Engineer: What is the starting design, and how does it sit on the BRCA1-associated RING domain protein 1-like target from Ziziphus jujuba?

Target: MDGELYNAAIDGLSDHNLIGNADNIRSSGQNNTILHIAAISGKLRRLEEDDYLLRFLYEQNNEGNTPFHIASKLGHLETVRILVEMARKTDVEQNKRLLIMQNNEKDTVLHEAVSHNHLEVVKLLIERTPIWLP

Starting binder: PSSSEDLKELKRQLQRFIEAIQLVSESFEEYLKDNDENAEENYLKKKEAAEDARDRFREALEEIEKKQ

Predicted structure:
């Protein structure tokens, strides 16, 4: 991954000029997308009109973690809030359920939040994330 | 019970909730395929069960918060 793109992701993806061509770009270590890296930093900015970041929601790194798993594991509450809003927008359209996706340890995002004692993240997840189709 | 026992109960209710959500997803897929009253009724039952499981998980979380 290009250092300029990596720094933008660490800084929360606030520079949209750099992210438009990041679809197949992953870190060499854990195979992280730019959204995984933003989730690690906890600095993810608000969702933009283009919704470009939505394409990375279901991507799993070498540990099987989605960006959602990472933010929940690390307790980055505001980042989890943004990811929940993205999930509300996309789970219906993609016929997917981010809440039930499992990493390589068979853990969901809720398992990560509970296991790492991030109770505010747990509350946010059960109150705000769509659980079923209407 | 101790905080260890409360955490075990929370994890247990979490597992039940996750399983309930998975059953909703599976029953909805069957409803989309068959599009009949039996498949719809099964989906709605699973949806109600998932709501109940969420409430039990929330209660377990509240028990932990009371003891902080």

Analyst: All structures and binding outcomes here are computed, not measured. The 68-residue minibinder lays two helices against a largely helical surface. On the first, L10, L14, F17, I18 and I21 cover the target's I100, T108, L110, H111, V114 and I131. On the second, F57, R58 and L61 meet the target's L119, V122, K123 and I126, while E65 forms a salt bridge with K123. Binder K47 and E51 reach the target's tail, W132 to P134.

Engineer: What does I64V do?

Analyst: It is expected to make a stronger binder, and becomes the parent. Valine, like isoleucine, only grazes target L119 from the second helix. Elsewhere, binder Q68 gains a hydrogen bond to target N117, while Q15 loses one to target H111. The smaller side chain may let the helix end settle differently.

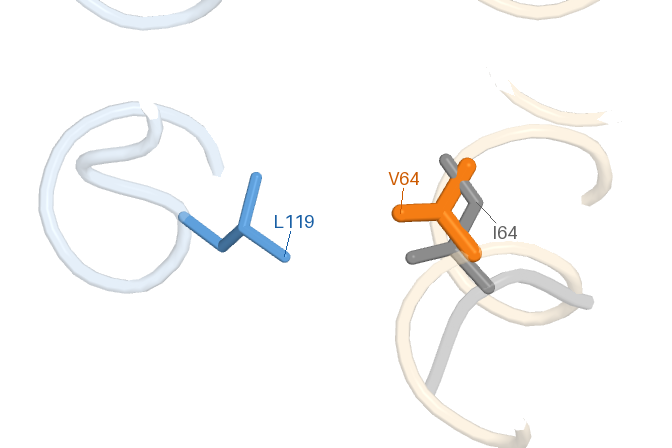
I64V beside target L119, with the old side chain gray, the new one orange and target residues blue. Each close-up shows one of several predicted models, with close polar atoms joined by dashes; only those that persist from model to model count as bonds in the text.

Engineer: And V64M?

Analyst: The model makes it less likely to bind. Methionine trades a light touch on target L119 for one on N117, so its extra length seems to buy no useful packing. Valine stays.

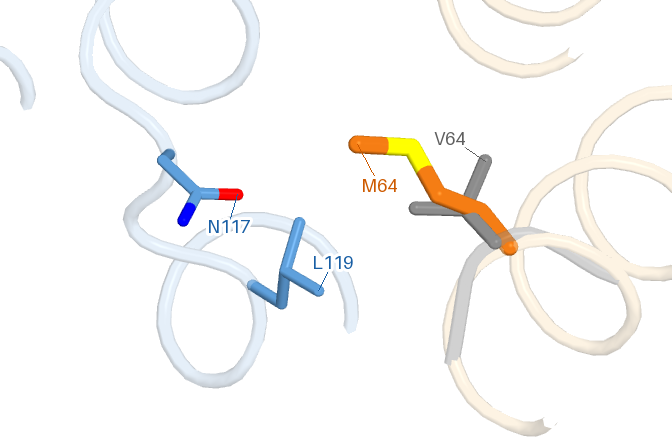
V64M with target N117 and L119.

Engineer: What about R58G, further back along that helix?

Analyst: Predicted binding is about the same, so the parent stands. Arginine rests against target I126, which glycine hardly reaches. That contact appears to contribute little in this parent.

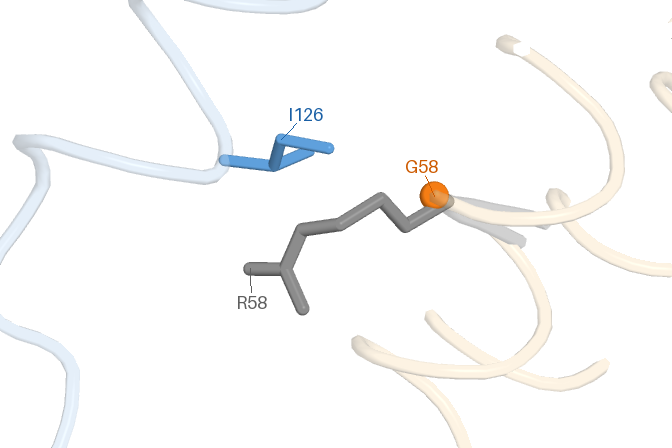
R58G with target I126.

Engineer: How does L14I+I21Y+F28L+A50L fare?

Analyst: A weaker binder is expected. I14 keeps leucine's partners, but Y21 leaves target I131 for R97, L28 settles against target L133, and L50 shifts from target W132 to I131. Binder R58 also loses target I126. No single change can be blamed, and none is kept.

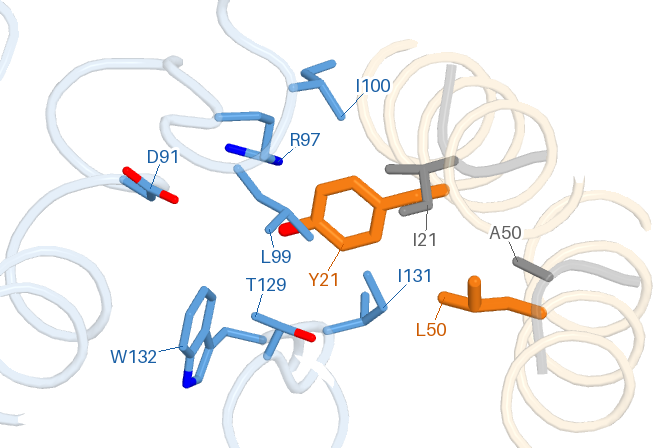
I21Y and A50L among target R97, L99, I100, I131 and W132.

Engineer: What happens with E65L?

Analyst: It is far less likely to bind, by the model. Glutamate sits near the like charge of target E120 but pairs with K123. Leucine removes both interactions and leans on target L119 instead. The salt bridge probably outweighs both the repulsion and the new hydrophobic contact.

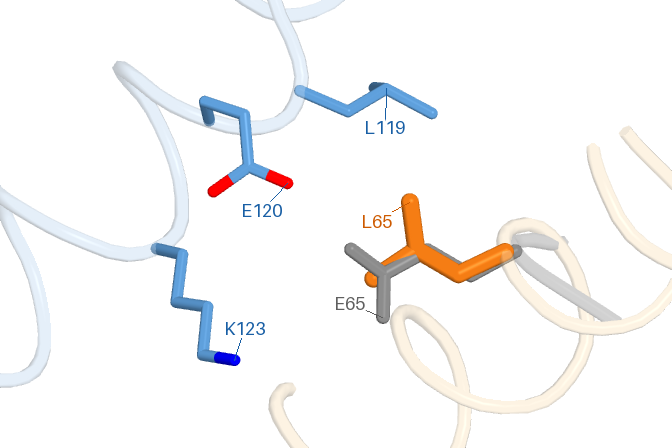
E65L with target L119, E120 and K123.

Engineer: And Q68F, at the binder's tip?

Analyst: Expect a much weaker binder. Glutamine hydrogen-bonds to target N117 and lies against L119, whereas phenylalanine finds no lasting partner. Binder L10 also loses target V114. The ring cannot replace the amide's hydrogen bond, which may help hold this end down.

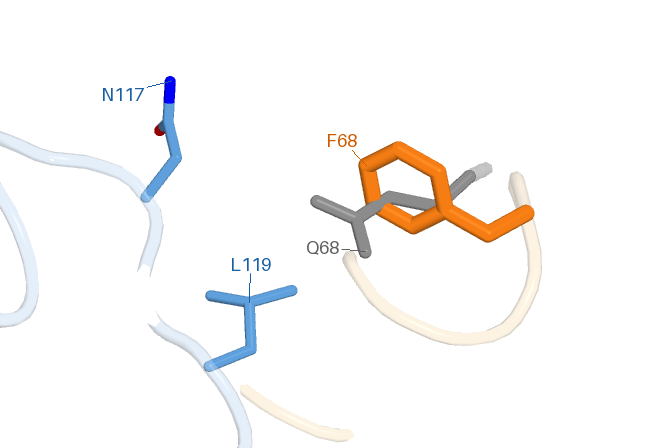
Q68F with target N117 and L119.

Engineer: E51D keeps the charge. What is the result?

Analyst: Binding becomes less likely, by the model. Both acids touch target W132, but only glutamate hydrogen-bonds to it. Aspartate is one carbon shorter and presumably cannot reach the right geometry.

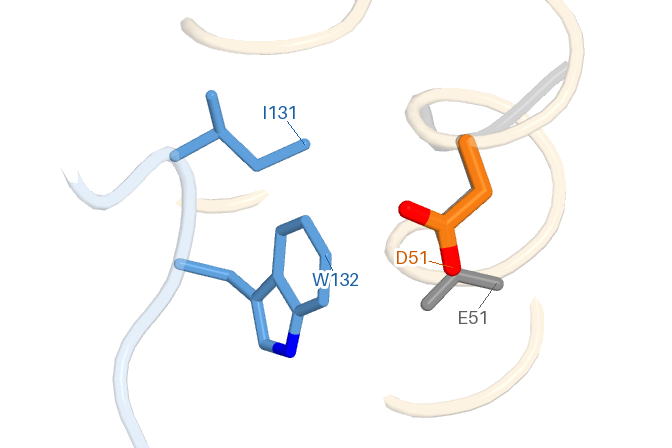
E51D with target I131 and W132.

Engineer: What about F17Y, on the first helix?

Analyst: That is expected to be a far weaker binder. Tyrosine keeps target L110 and I131, and binder I18 even gains contacts, so the contacts don't explain the drop. One possibility is the cost of burying a hydroxyl among hydrophobic side chains.

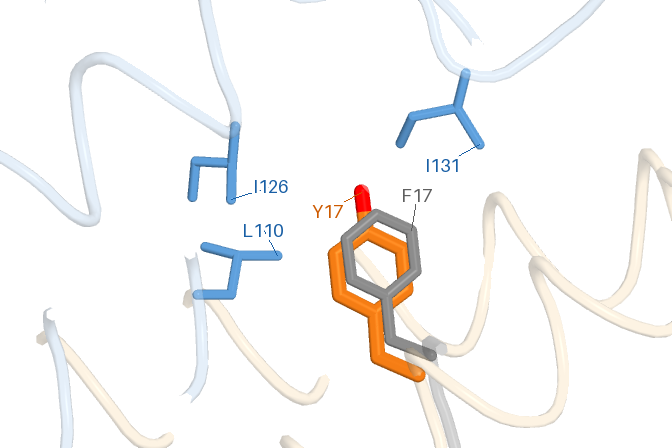
F17Y with target L110, I126 and I131.

Engineer: How about L10I+L14H+F28I+Y43T?

Analyst: By the model, this variant is much less likely to bind, and its position on the target is uncertain. In the parent, L10 and L14 cover target V114, with L14 also meeting L110 and H111, while F28 and Y43 make only glancing contacts. A polar histidine in that patch is a plausible cause, but it isn't isolated.

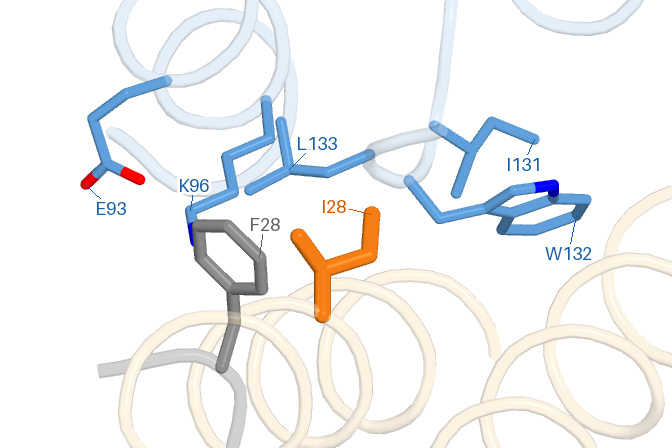
F28I, with the variant laid onto the parent's pose, near target E93, K96 and L133.

Engineer: And F28Q+Y43H+K47R+L61Y?

Analyst: It is expected to be far weaker, with no reliable placement. Besides altering those same glancing contacts, it replaces K47 against target W132 and L61 against target L119, V122 and K123. Tyrosine might crowd the leucine's site, though any of the changes could contribute. The parent still carries only I64V.

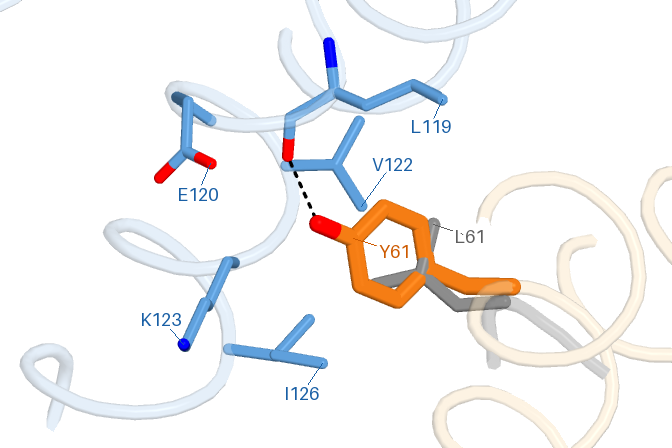
L61Y with target L119, V122 and K123.

Engineer: What does L7K do, early in the first helix?

Analyst: The model rates it more likely to bind, and it becomes the parent. Leucine has no consistent target contact. Lysine lies along target V114 and hydrogen-bonds to its backbone, and binder K11 also meets V114. A long side chain with a donor at its tip seems to suit this edge.

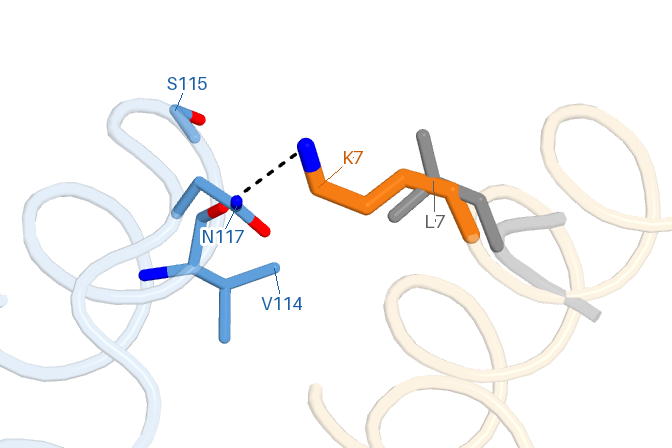
L7K with target V114, S115 and N117.

Engineer: And L10H, one turn along?

Analyst: A much weaker binder is expected. Leucine sits against target V114, while the histidine variant cannot be placed with confidence. A polar ring is probably a poor partner for valine.

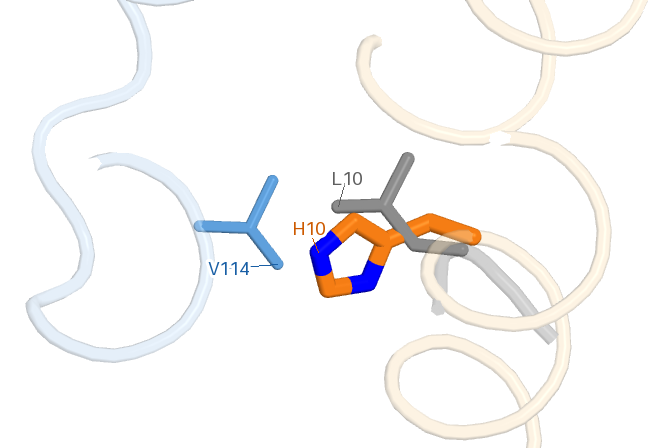
L10H, with the variant laid onto the parent's pose, beside target V114.

Engineer: What comes of I21L+L32R+Y43L+K66A?

Analyst: This is expected to be a stronger binder, and the whole set carries forward. Position 21 keeps target I100 and exchanges K96 and I131 for L99 and W132. R32 forms a salt bridge with target E93, where leucine had no stable contact, and binder E29 gains one with target K96. L43 gives up tyrosine's faint contacts with the tail, and position 66 stays clear of the target. The new charge pairs may help, but no change can take the credit alone.

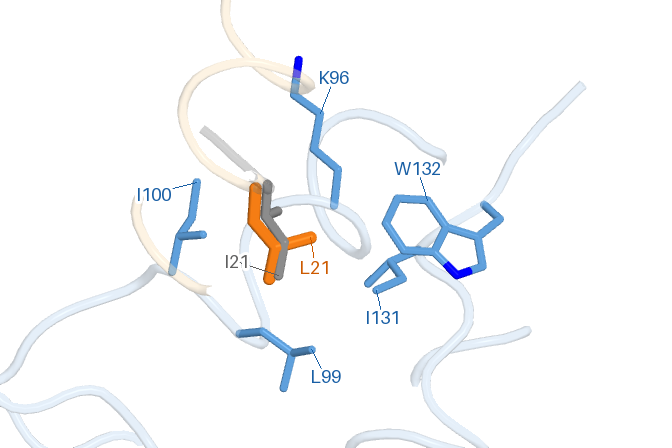
I21L among target K96, L99, I100, I131 and W132.

Engineer: What does L10H do in this parent?

Analyst: Again it is far less likely to bind, by the model. Histidine only brushes target V114, and binder F57 loses target L110. The same result in both parents suggests that this spot needs hydrophobic packing.

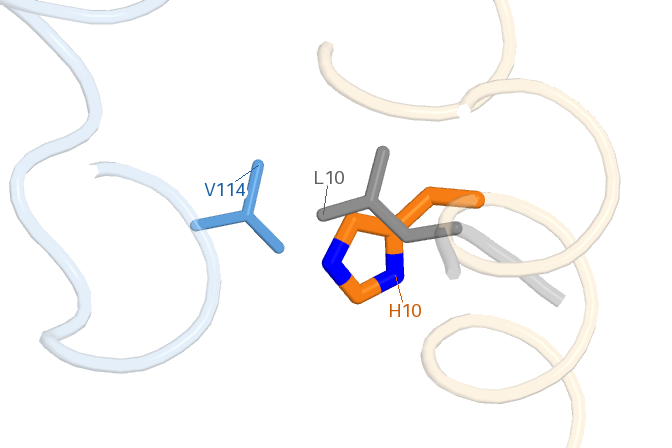
L10H with target V114.

Engineer: What about F57I?

Analyst: It gives a weaker binder, in the prediction. Phenylalanine spans target L110, V114, V122 and I126, but isoleucine retains only I126. The salt bridges from binder E29 and R32 also vanish, and new contacts from K11 and F17 apparently don't compensate. The large ring seems needed to bridge these target helices.

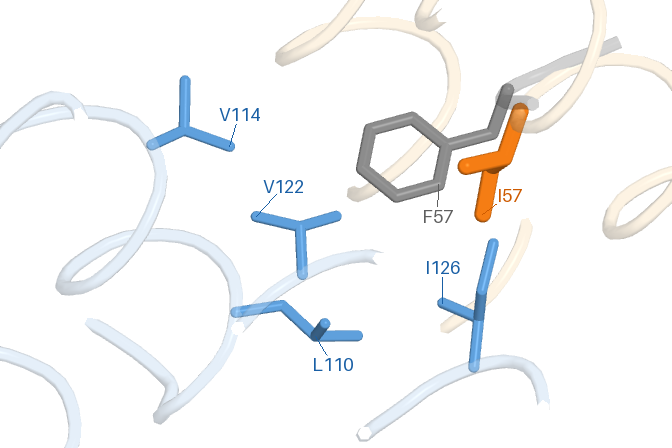
F57I with target L110, V114, V122 and I126.

Engineer: And K47L?

Analyst: The model finds binding much less likely. Lysine hydrogen-bonds to the backbone of target L133, whereas leucine simply rests on W132. Binder E29 also loses its pairing with target K96. The amine probably helps secure the target's tail.

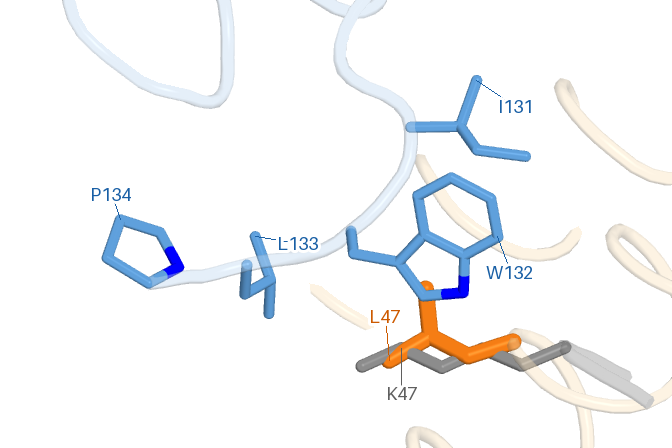
K47L with target W132, L133 and P134.

Engineer: How does R58Q fare?

Analyst: It is expected to be weaker and is not kept. Glutamine preserves the contact with target I126 but loses a salt bridge to E127. Arginine lacked that bridge in the earlier parent, which may explain why glycine was tolerated there.

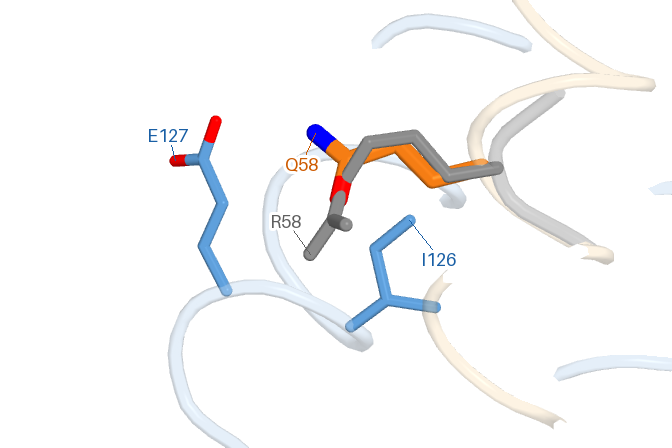
R58Q with target I126 and E127.

Engineer: Which design comes out best overall?

Analyst: The one carrying L7K+I21L+L32R+Y43L+I64V+K66A. It is expected to be a far stronger binder than the start, and its interface is modelled with confidence.

Final binder: PSSSEDKKELKRQLQRFIEALQLVSESFEEYRKDNDENAEENLLKKKEAAEDARDRFREALEEVEAKQ

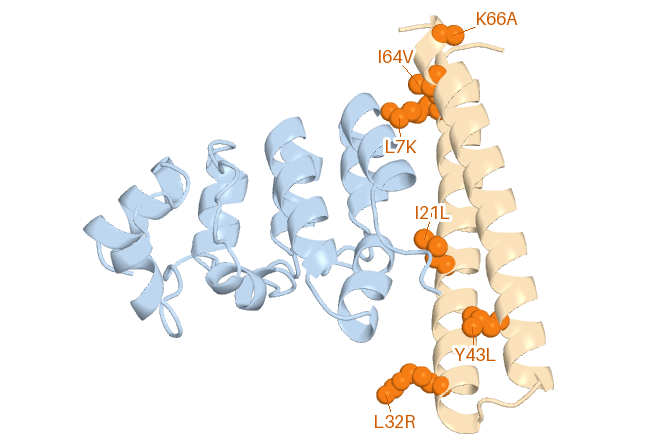
The final complex, with the target pale blue, the binder pale orange and side chains that differ from the start as orange spheres.

Engineer: So what does this target want from a binder?

Analyst: The predictions favor a hydrophobic center with polar anchors around it. Binder L10, L14, F17, F57 and L61 cover the target's L110, V114, L119, V122 and I126, with L21 against L99, I100 and W132. Single changes support leucine at 10 and phenylalanine at 17 and 57, while the evidence for 14, 21 and 61 comes only from contacts and combined changes.

Around the rim, they favor long side chains that hydrogen-bond: binder K7 and K47 to the target's backbone and, in an earlier parent, E51 to W132 and Q68 to N117. Charges should complement the target, with binder E65 facing K123, R58 facing E127 and, less certainly, R32 and E29 facing E93 and K96. Compact valine suits position 64.

The predictions disfavor adding polar groups to the center, shrinking F57, shortening E51, or swapping K47, E65 or Q68 for hydrophobic residues.